Our target is a PTS EIIA type-4 domain-containing protein from Mycoplasmatota, and our binder is a 69-residue minibinder. Every structure here is a computer model and every verdict on binding is inferred from such models; nothing has been measured.

Target sequence: MNKKLFILISHYYELAKSVSEYLNKMLPTNKDNVKIVFLGGVNNGQEIGTEPMKILETIESNPEINEIFIFSDLGSASLAAESIASMVVDKKVHVSKGSFVENTFSGYVLANAGASFEEVVNASEEKIFK
Starting binder: MSEREEREEREERQRAYRRMYRMLLKVLRTLYRLLREPDASDEQREQIRSYIRIVRGIAREILALIRAN

Predicted complex (target, then binder):
């Protein structure tokens, strides 16, 4: 079982932060299995926007973690994450197209429980809303 | 809003509840499989049991919403 990195991205810093805090309150995190990072906004989170290179920096700052999951609130952030994912060739990177809160929660539960990369991917992509 | 539009919205909510319930059941199936892994420690098993309790609680809430409609 490999430790997993969850990256939560929003154009609004406080939204990504709040979803991360929500996950930590919903279940006890197994820090041996999962690390969670939130990103959002520009100008140190003071303005609406995204800084896609911070995704790459986050991945590179965790060289020991080889299984990466990226979740976003809007499709434009998801597209930026896909571009970064294509630049990372030596790790497994999955960009979720599921619901930002519900699918992240399901993936986070399984990752904390020690599930495989593929099991977390499947949870992150389960269709709940159109 | 027309009667047709109200029915369509109610039906869409029902489909969403059922999909969410199905997702939670799939999560539970995976958690129970992990609980039965022969290599799992007692600490890992207790942690997985706590996750099962949390997810079952949410699944019961969703099921109640499905039945209320």
């Amino acid at each position: 079982m490999n430790k997993k990195l969850f990256i939560l991205i929003s154009h609004y810093y406080e939204l990504a932060k709040s979803v991360s805090e929500y996950l930590n309150k919903m279940l006890p995190t197994n820090k041996d299995n999962v690390k969670i990072v939130f990103l959002g906004g520009v100008n140190n989170g003071q303005e609406i926007g995204t800084e896609p290179m911070k995704i790459l920096e986050t991945i590179e700052s965790n060289p020991e973690i080889n299984e990466i999951f990226i979740f976003s609130d809007l499709g434009s952030a998801s597209l930026a994450a896909e571009s970064i994912a294509s630049m990372v060739v030596d790790k497994k990177v999955h960009v979720s197209k599921g619901s930002f809160v519900e699918n992240t929660f399901s993936g986070y539960v399984l990752a904390n429980a020690g599930a495989s990369f593929e099991e977390v991917v499947n949870a992150s992509e389960e269709k709940i809303f159109k | 809003m027309s009667e047709r539009e109200e029915r369509e919205e109610r039906e869409e909510r029902q489909r969403a509840y059922r999909r969410m319930y199905r997702m939670l059941l799939k999560v539970l199936r995976t958690l129970y499989r992990l609980l039965r892994e022969p290599d799992a420690s007692d600490e890992q098993r207790e942690q997985i049991r706590s996750y099962i309790r949390i997810v079952r609680g949410i699944a019961r809430e969703i099921l109640a919403l499905i039945r209320a409609n």

The starting design lays two helices on the target. Along helix 1, Glu12 meets target Lys130, Ala16 meets Phe129, and Arg19 and Met20 touch Ile128. Met23 sits among Ser106, Glu126 and Ile128. Arg22 and Lys26 form salt bridges with target Glu126, and Arg33 forms one with Glu119. Val27, Thr30, Leu31 and Leu34 cover a largely nonpolar stretch that includes Val109, Leu110 and Ala113.

On helix 2, Gln47 hydrogen-bonds to target Asn30. Tyr51 rests against Leu27, Pro28, Asn112 and Ala113 and hydrogen-bonds to the backbone of Pro28. Ile54, Val55 and Ile58 reach Leu27, Val109 and Phe105. This design is our first template.

### Mutant 1: positions 23, 50 and 51

The mutations are alanine in place of Met23, aspartate in place of Ser50 and phenylalanine in place of Tyr51. Together they make a far poorer predicted binder, so the template stays. The model no longer places the mutant reliably, and its new contacts can't be read. In the template, Met23 covers Ser106, Glu126 and Ile128, Ser50 only approaches Pro28, and Tyr51 holds the Pro28 backbone. One likely factor is that phenylalanine has no hydroxyl to keep that hydrogen bond.

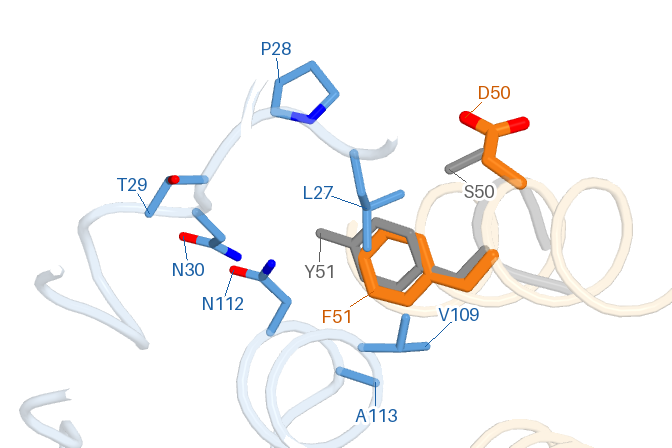
Phenylalanine in place of Tyr51 and aspartate in place of Ser50, near target Leu27, Pro28 and Asn112, with old side chains gray, new ones orange and target residues blue. The close-ups each come from a single predicted structure, whose polar contacts are dashed; the text follows the consensus of the predictions, so the two can differ.

### Mutant 2: position 26

Here the only mutation is histidine in place of Lys26. Computed binding is essentially unchanged, and we keep the template. Lys26 pairs with target Glu126 through a salt bridge; His26 merely comes near it, and Ala16 loses its contact with Phe129. Perhaps the loss is tolerated because Arg22 also offers Glu126 a positive charge.

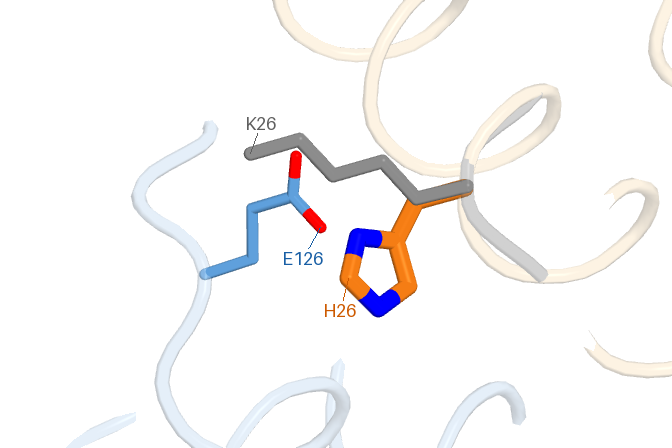
Histidine in place of Lys26, beside target Glu126.

### Mutant 3: positions 19, 22 and 33

Now we put glutamine in place of Arg19, tyrosine in place of Arg22 and lysine in place of Arg33. Computed binding goes down sharply, and the template stands. Arg19 lies on Ile128, Arg22 bridges to Glu126 and Arg33 to Glu119, but the mutant has no dependable placement to compare. Lysine keeps the charge at 33, whereas tyrosine gives it up at 22, which may leave Glu126 less well answered.

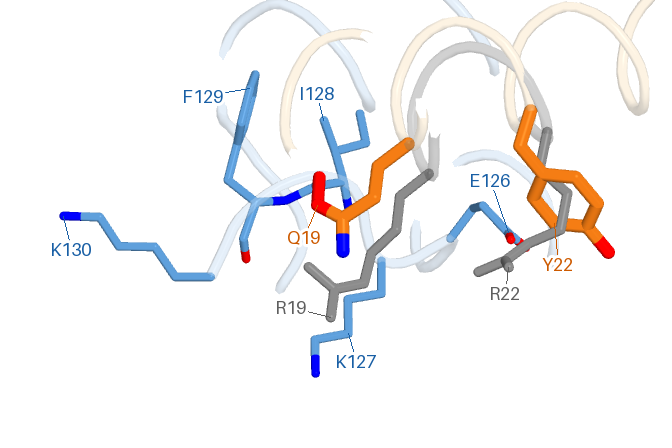
Glutamine in place of Arg19 and tyrosine in place of Arg22, near target Glu126, Ile128 and Phe129.

### Mutant 4: position 47

This one is a single mutation, tryptophan in place of Gln47. It is a poorer predicted binder, and because it stands alone, the loss belongs to it. Gln47 hydrogen-bonds to target Asn30. Trp47 still touches Asn30 and adds Pro28, but the hydrogen bond goes. Neighboring Tyr51 also loses both its contact with Pro28 and its hydrogen bond to that backbone, while Val27 gains Val109. The large ring probably crowds Tyr51 away from Pro28.

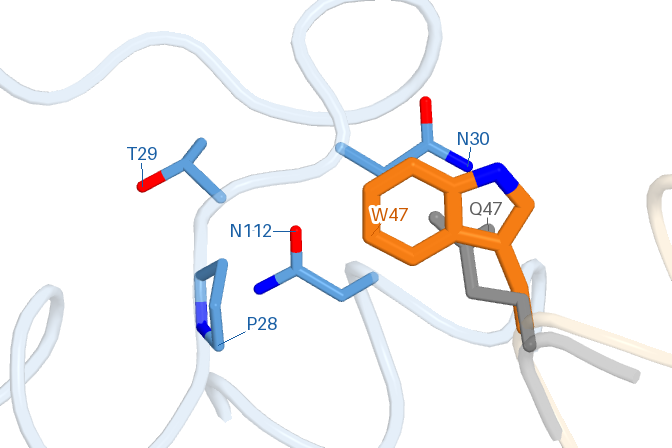
Tryptophan in place of Gln47, near target Pro28 and Asn30.

### Mutant 5: positions 12 and 33

We try leucine in place of Glu12 and threonine in place of Arg33. The pair is predicted to weaken binding greatly, so neither is carried forward. Glu12 lies against target Lys130 and Arg33 bridges to Glu119; the mutant's own arrangement is too uncertain to read. Both mutations remove a charge that faces its opposite on the target, which plausibly hurts, though we can't divide the blame.

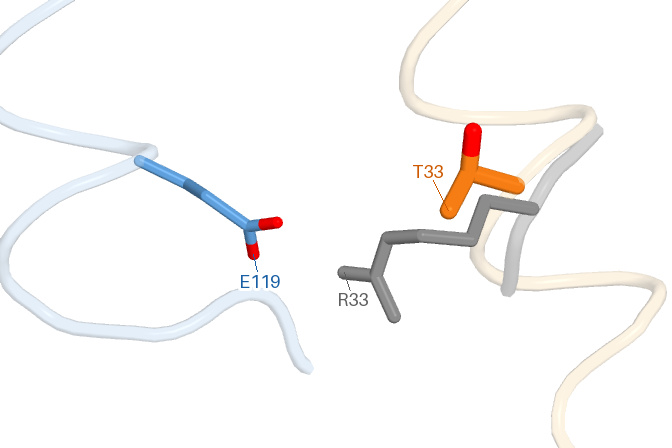
Threonine in place of Arg33, beside target Glu119.

### Mutant 6: positions 20, 30 and 47

The mutations are phenylalanine in place of Met20, tryptophan in place of Thr30 and leucine in place of Gln47. This mutant is predicted to bind much more weakly, and the template is kept. Met20 touches Ile128, Thr30 touches Leu110 and Gln47 hydrogen-bonds to Asn30. No trustworthy pose replaces these. Leucine can't make the Asn30 hydrogen bond, a loss already seen with tryptophan at 47, but the other two changes may matter as much.

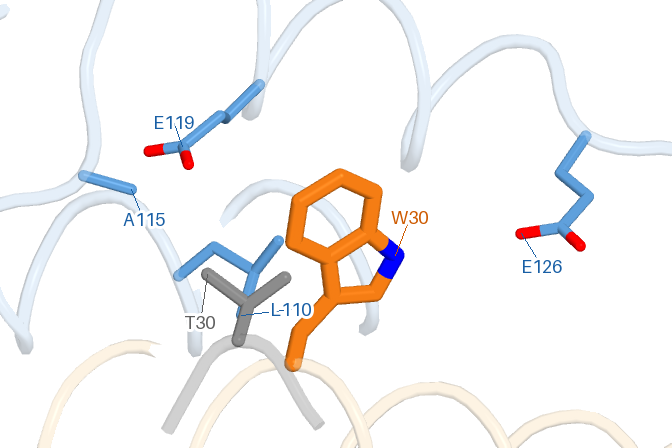
Tryptophan in place of Thr30, near target Leu110 and Glu119.

### Mutant 7: positions 16 and 31

Next come serine in place of Ala16 and isoleucine in place of Leu31. Small as they look, they give a far poorer predicted binder, and we return to the template. Ala16 touches Phe129, and Leu31 lies on Val109 and Leu110. The mutant's placement is unreliable, and the contacts don't explain so large a drop from such modest changes.

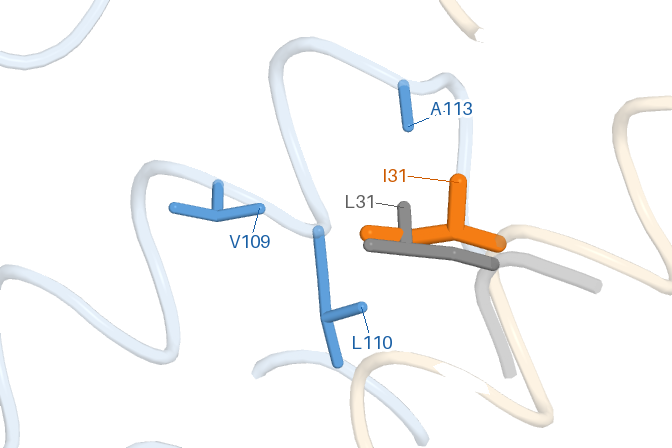
Isoleucine in place of Leu31, near target Val109 and Leu110.

### Mutant 8: positions 19, 26 and 51

Leucine goes in place of Arg19, phenylalanine in place of Lys26 and tryptophan in place of Tyr51. Computed binding falls a long way, leaving the template as it was. The old contacts are Arg19 with Ile128, Lys26 with Glu126, and Tyr51 with the Pro28 region; the model offers no firm new ones. Tryptophan stays aromatic but lacks tyrosine's hydroxyl, so the hydrogen bond to Pro28 is a reasonable suspect.

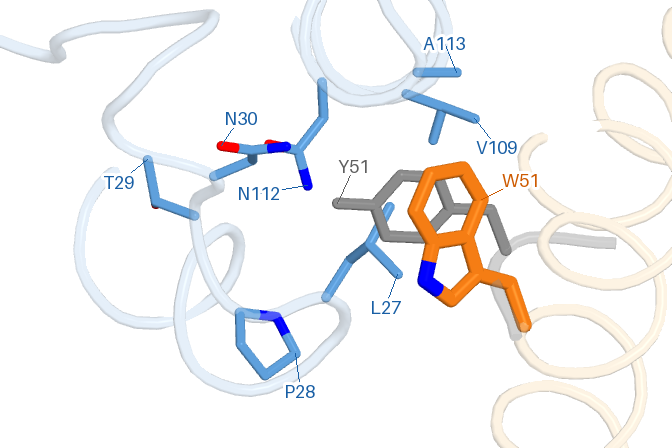
Tryptophan in place of Tyr51, near target Leu27, Pro28, Asn112 and Ala113.

### Mutant 9: position 23

A single mutation again: leucine in place of Met23. It is a better predicted binder and becomes the new template. Leu23 keeps Met23's contacts with Ser106, Glu126 and Ile128 and adds target Ala123, while Met20 picks up Glu102. The shorter, branched leucine probably fills this mostly nonpolar spot more neatly.

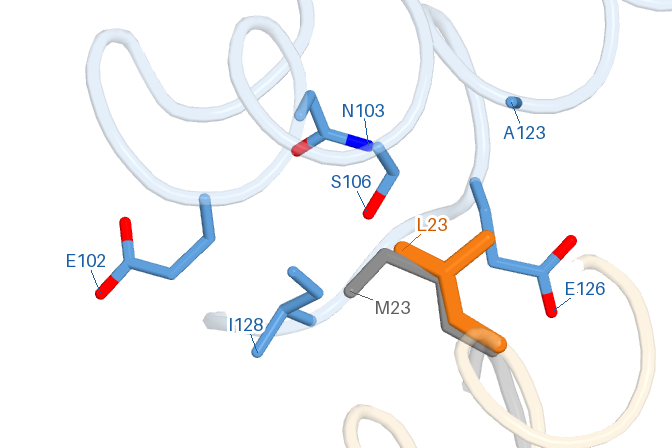
Leucine in place of Met23, near target Ser106, Ala123, Glu126 and Ile128.

### Mutant 10: positions 16, 30 and 44

On that template we place tyrosine for Ala16, valine for Thr30 and methionine for Gln44. Computed binding goes up, and all three mutations are carried forward. Tyr16 keeps Phe129, adds Ile128 and hydrogen-bonds to target Glu102. Val30 keeps Leu110 and adds Glu119, and Met44 finds Ala113 where Gln44 had no steady partner. There are costs: Glu12 leaves Lys130, Met20 leaves Ile128, and Arg19 loses a hydrogen bond to the Ile128 backbone. Tyrosine's ring and hydroxyl plausibly suit Phe129 and Glu102, but the gain belongs to the set.

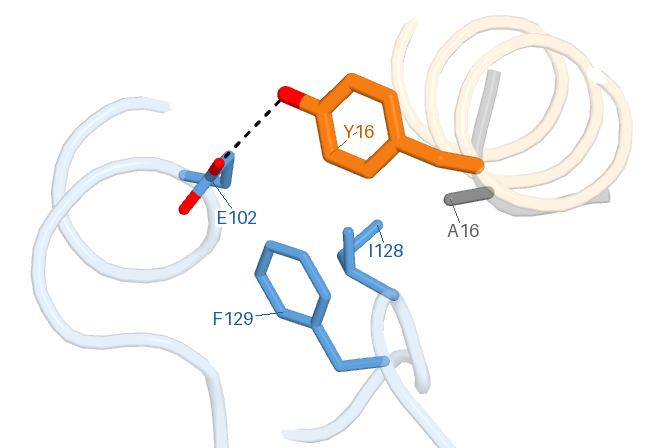
Tyrosine in place of Ala16, near target Glu102, Ile128 and Phe129.

### Mutant 11: positions 22, 26 and 31

We now test histidine in place of Arg22, phenylalanine in place of Lys26 and threonine in place of Leu31. The trio is predicted to weaken binding severely, and the template holds. Arg22 and Lys26 both bridge to Glu126, and Leu31 covers Val109 and Leu110; the mutant settles into no credible pose. Changing both basic partners at once likely leaves Glu126 poorly matched, and threonine is more polar than the leucine it replaces.

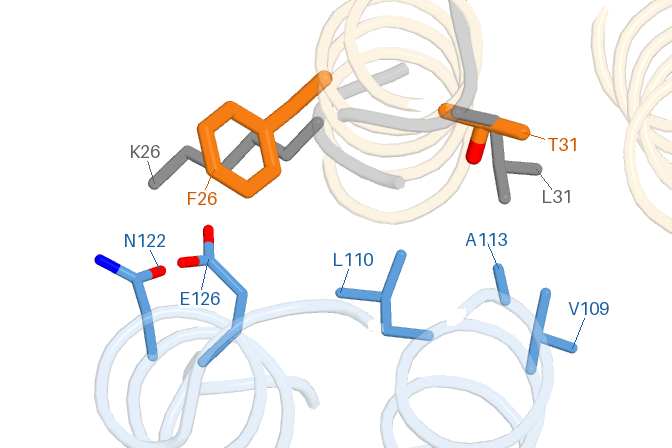
Phenylalanine in place of Lys26 and threonine in place of Leu31, laid onto the earlier design's pose, near target Val109, Leu110 and Glu126.

### Mutant 12: positions 23 and 33

This mutant returns methionine in place of Leu23 and puts glutamine in place of Arg33. It is a far poorer predicted binder, so both are dropped. Met23 touches Glu102 but gives up Ala123. Gln33 has no steady partner, and the salt bridge to Glu119 disappears. Val30 also leaves Glu119, Gln47 no longer rests on Asn30, and Tyr51 loses its hydrogen bond to the Pro28 backbone. Leucine already beats methionine at 23 when tested alone; the lost charge pair at 33 may add to the damage.

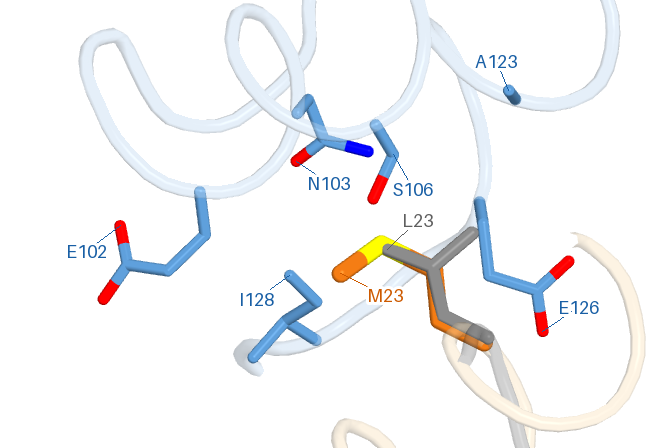
Methionine in place of Leu23, near target Glu102, Ser106, Ala123 and Ile128.

### Mutant 13: positions 23, 44 and 58

The mutations are aspartate in place of Leu23, arginine in place of Met44 and methionine in place of Ile58. Computed binding drops steeply, and the template remains. Asp23 only skirts Asn103 and Glu126. Arg44 reaches Met1 and hydrogen-bonds to the Ala113 backbone, and Met58 keeps Phe105. Meanwhile Tyr16 and Arg19 lose Ile128, and Lys26 loses its packing against Glu126. A negative side chain near negative Glu126 is the likeliest trouble.

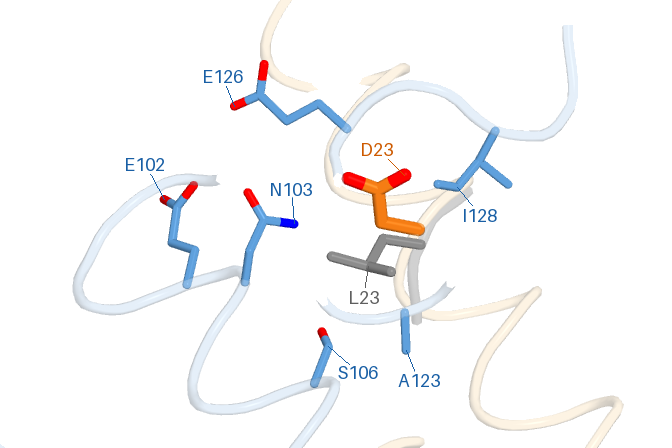
Aspartate in place of Leu23, near target Asn103, Ser106, Glu126 and Ile128.

### Mutant 14: positions 19 and 27

Serine goes in place of Arg19 and threonine in place of Val27. Together they are predicted to strengthen binding, and this mutant becomes the template. Ser19 keeps Ile128, adds Phe129 and hydrogen-bonds to the Phe129 backbone. Thr27 gives up Ser106 packing and Val109 but hydrogen-bonds to Ser106 and stays on Leu110. Nearby, Tyr16 gains Lys130, Arg22 rests more fully on Glu126, and Tyr51 gains Val109. Small hydroxyl side chains seem to suit these polar partners, though we can't separate the two.

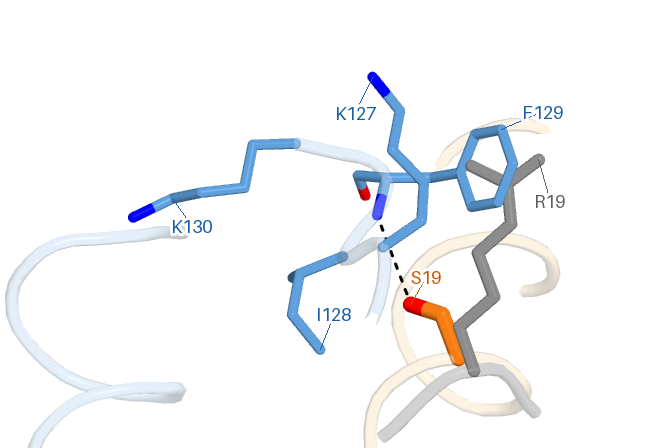
Serine in place of Arg19, near target Ile128, Phe129 and Lys130.

### Mutant 15: positions 22, 23 and 26

We put lysine in place of Arg22, tyrosine in place of Leu23 and histidine in place of Lys26. This mutant is predicted to bind far more weakly, and the template is unchanged. Arg22 and Lys26 bridge to Glu126, while Leu23 lies among Ser106, Ala123, Glu126 and Ile128; no new contacts can be trusted. Lysine preserves charge, and histidine at 26 was neutral alone in the first template, so bulkier, more polar Tyr23 draws suspicion, without proof.

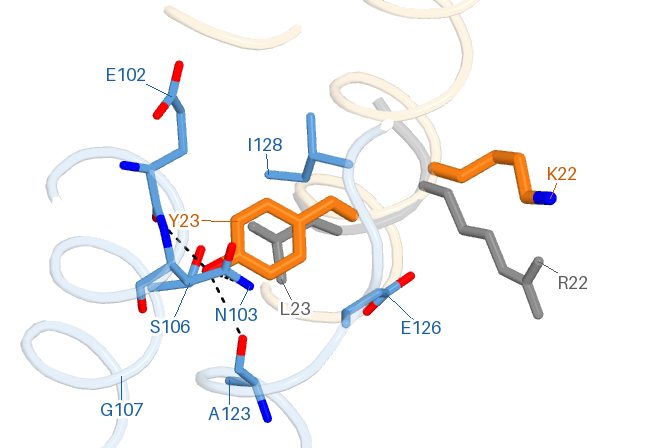
Tyrosine in place of Leu23 and lysine in place of Arg22, near target Ser106, Ala123, Glu126 and Ile128.

### Mutant 16: positions 27 and 31

Valine returns in place of Thr27, with alanine in place of Leu31. Computed binding goes down heavily, and we keep the template. Val27 regains packing on Ser106 and Val109 and stays on Leu110, but loses the Ser106 hydrogen bond. Ala31 hardly reaches Leu110 and leaves Val109. Arg22 loses packing on Glu126, Gln47 loses packing on Asn30, and Tyr51 loses its Pro28 hydrogen bond. Alanine is probably too small to cover what Leu31 covers.

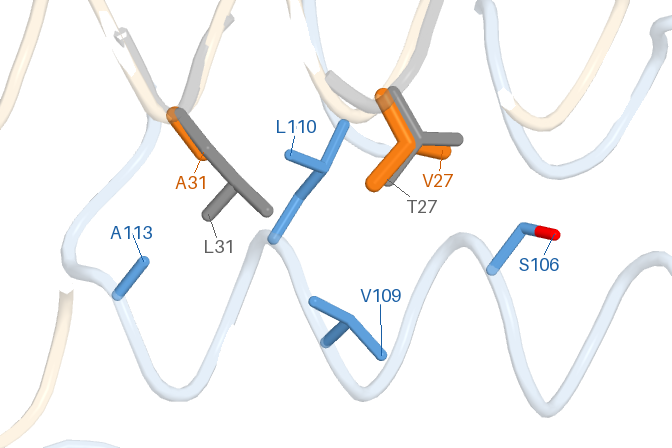
Valine in place of Thr27 and alanine in place of Leu31, near target Ser106, Val109 and Leu110.

### Mutant 17: positions 23, 24 and 50

The mutations are phenylalanine in place of Leu23, glutamate in place of Leu24 and phenylalanine in place of Ser50. The result is a much poorer predicted binder, so the template survives. Phe23 keeps all of Leu23's partners, and Phe50 gains Leu27 and Pro28. But Glu24 sits near target Glu102, Tyr16 loses its contact and hydrogen bond there, and Ser19 loses Phe129. Repulsion between the two glutamates is a plausible cause.

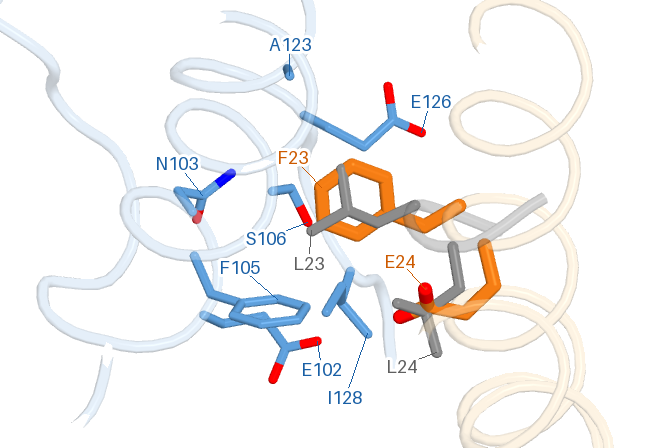
Phenylalanine in place of Leu23 and glutamate in place of Leu24, near target Glu102, Phe105, Ser106 and Ala123.

### Mutant 18: positions 23, 51 and 55

We combine phenylalanine in place of Leu23, arginine in place of Tyr51 and isoleucine in place of Val55. Predicted binding is far weaker, and nothing is carried forward. Tyr51 covers Leu27, Pro28, Val109, Asn112 and Ala113, and Val55 touches Phe105 and Val109; the mutant has no convincing pose. Arginine brings charge and loses the aromatic ring at a largely nonpolar patch, which probably counts against it.

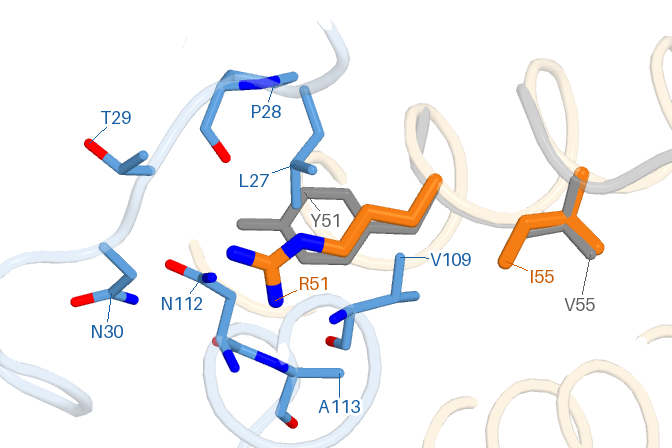
Arginine in place of Tyr51 and isoleucine in place of Val55, laid onto the earlier design's pose, near target Leu27, Pro28, Val109 and Ala113.

### The final design

The best design overall is the mutant that brought in Ser19 and Thr27, on top of Tyr16, Leu23, Val30 and Met44. It is a far better predicted binder than the starting design, and its modelled interface is confident.

Final binder: MSEREEREEREERQRYYRSMYRLLLKTLRVLYRLLREPDASDEMREQIRSYIRIVRGIAREILALIRAN

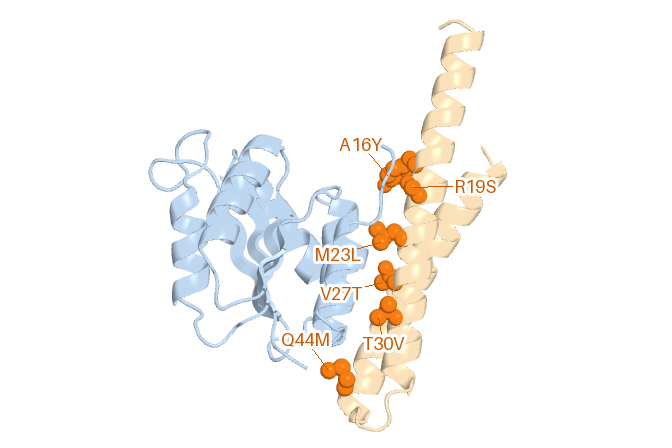
The whole final complex, target pale blue and binder pale orange, with the changed side chains at 16, 19, 23, 27, 30 and 44 as orange spheres.

### What this target wants from a binder

The predictions favor a compact nonpolar side chain at 23, facing Ser106, Ala123 and Ile128. Leucine over methionine is the clearest lesson, since that swap was tested alone; aspartate, tyrosine and phenylalanine appear only in poorer combinations. Gln47 also has direct support: keep its hydrogen bond to Asn30 and avoid tryptophan.

Other lessons are less certain because mutations came together. Tyr51 looks valuable for its ring and its hydrogen bond to Pro28, and every mutant that replaces it does much worse. The same is true of Leu31, over Val109 and Leu110, and of Arg33, opposite Glu119. Arg22 is best kept to answer Glu126, while Lys26 tolerates histidine, at least in the first template. Tyr16, Ser19, Thr27, Val30 and Met44 arrive in favorable sets, so their individual worth is open. Finally, the models advise against placing negative side chains near target Glu102 and Glu126.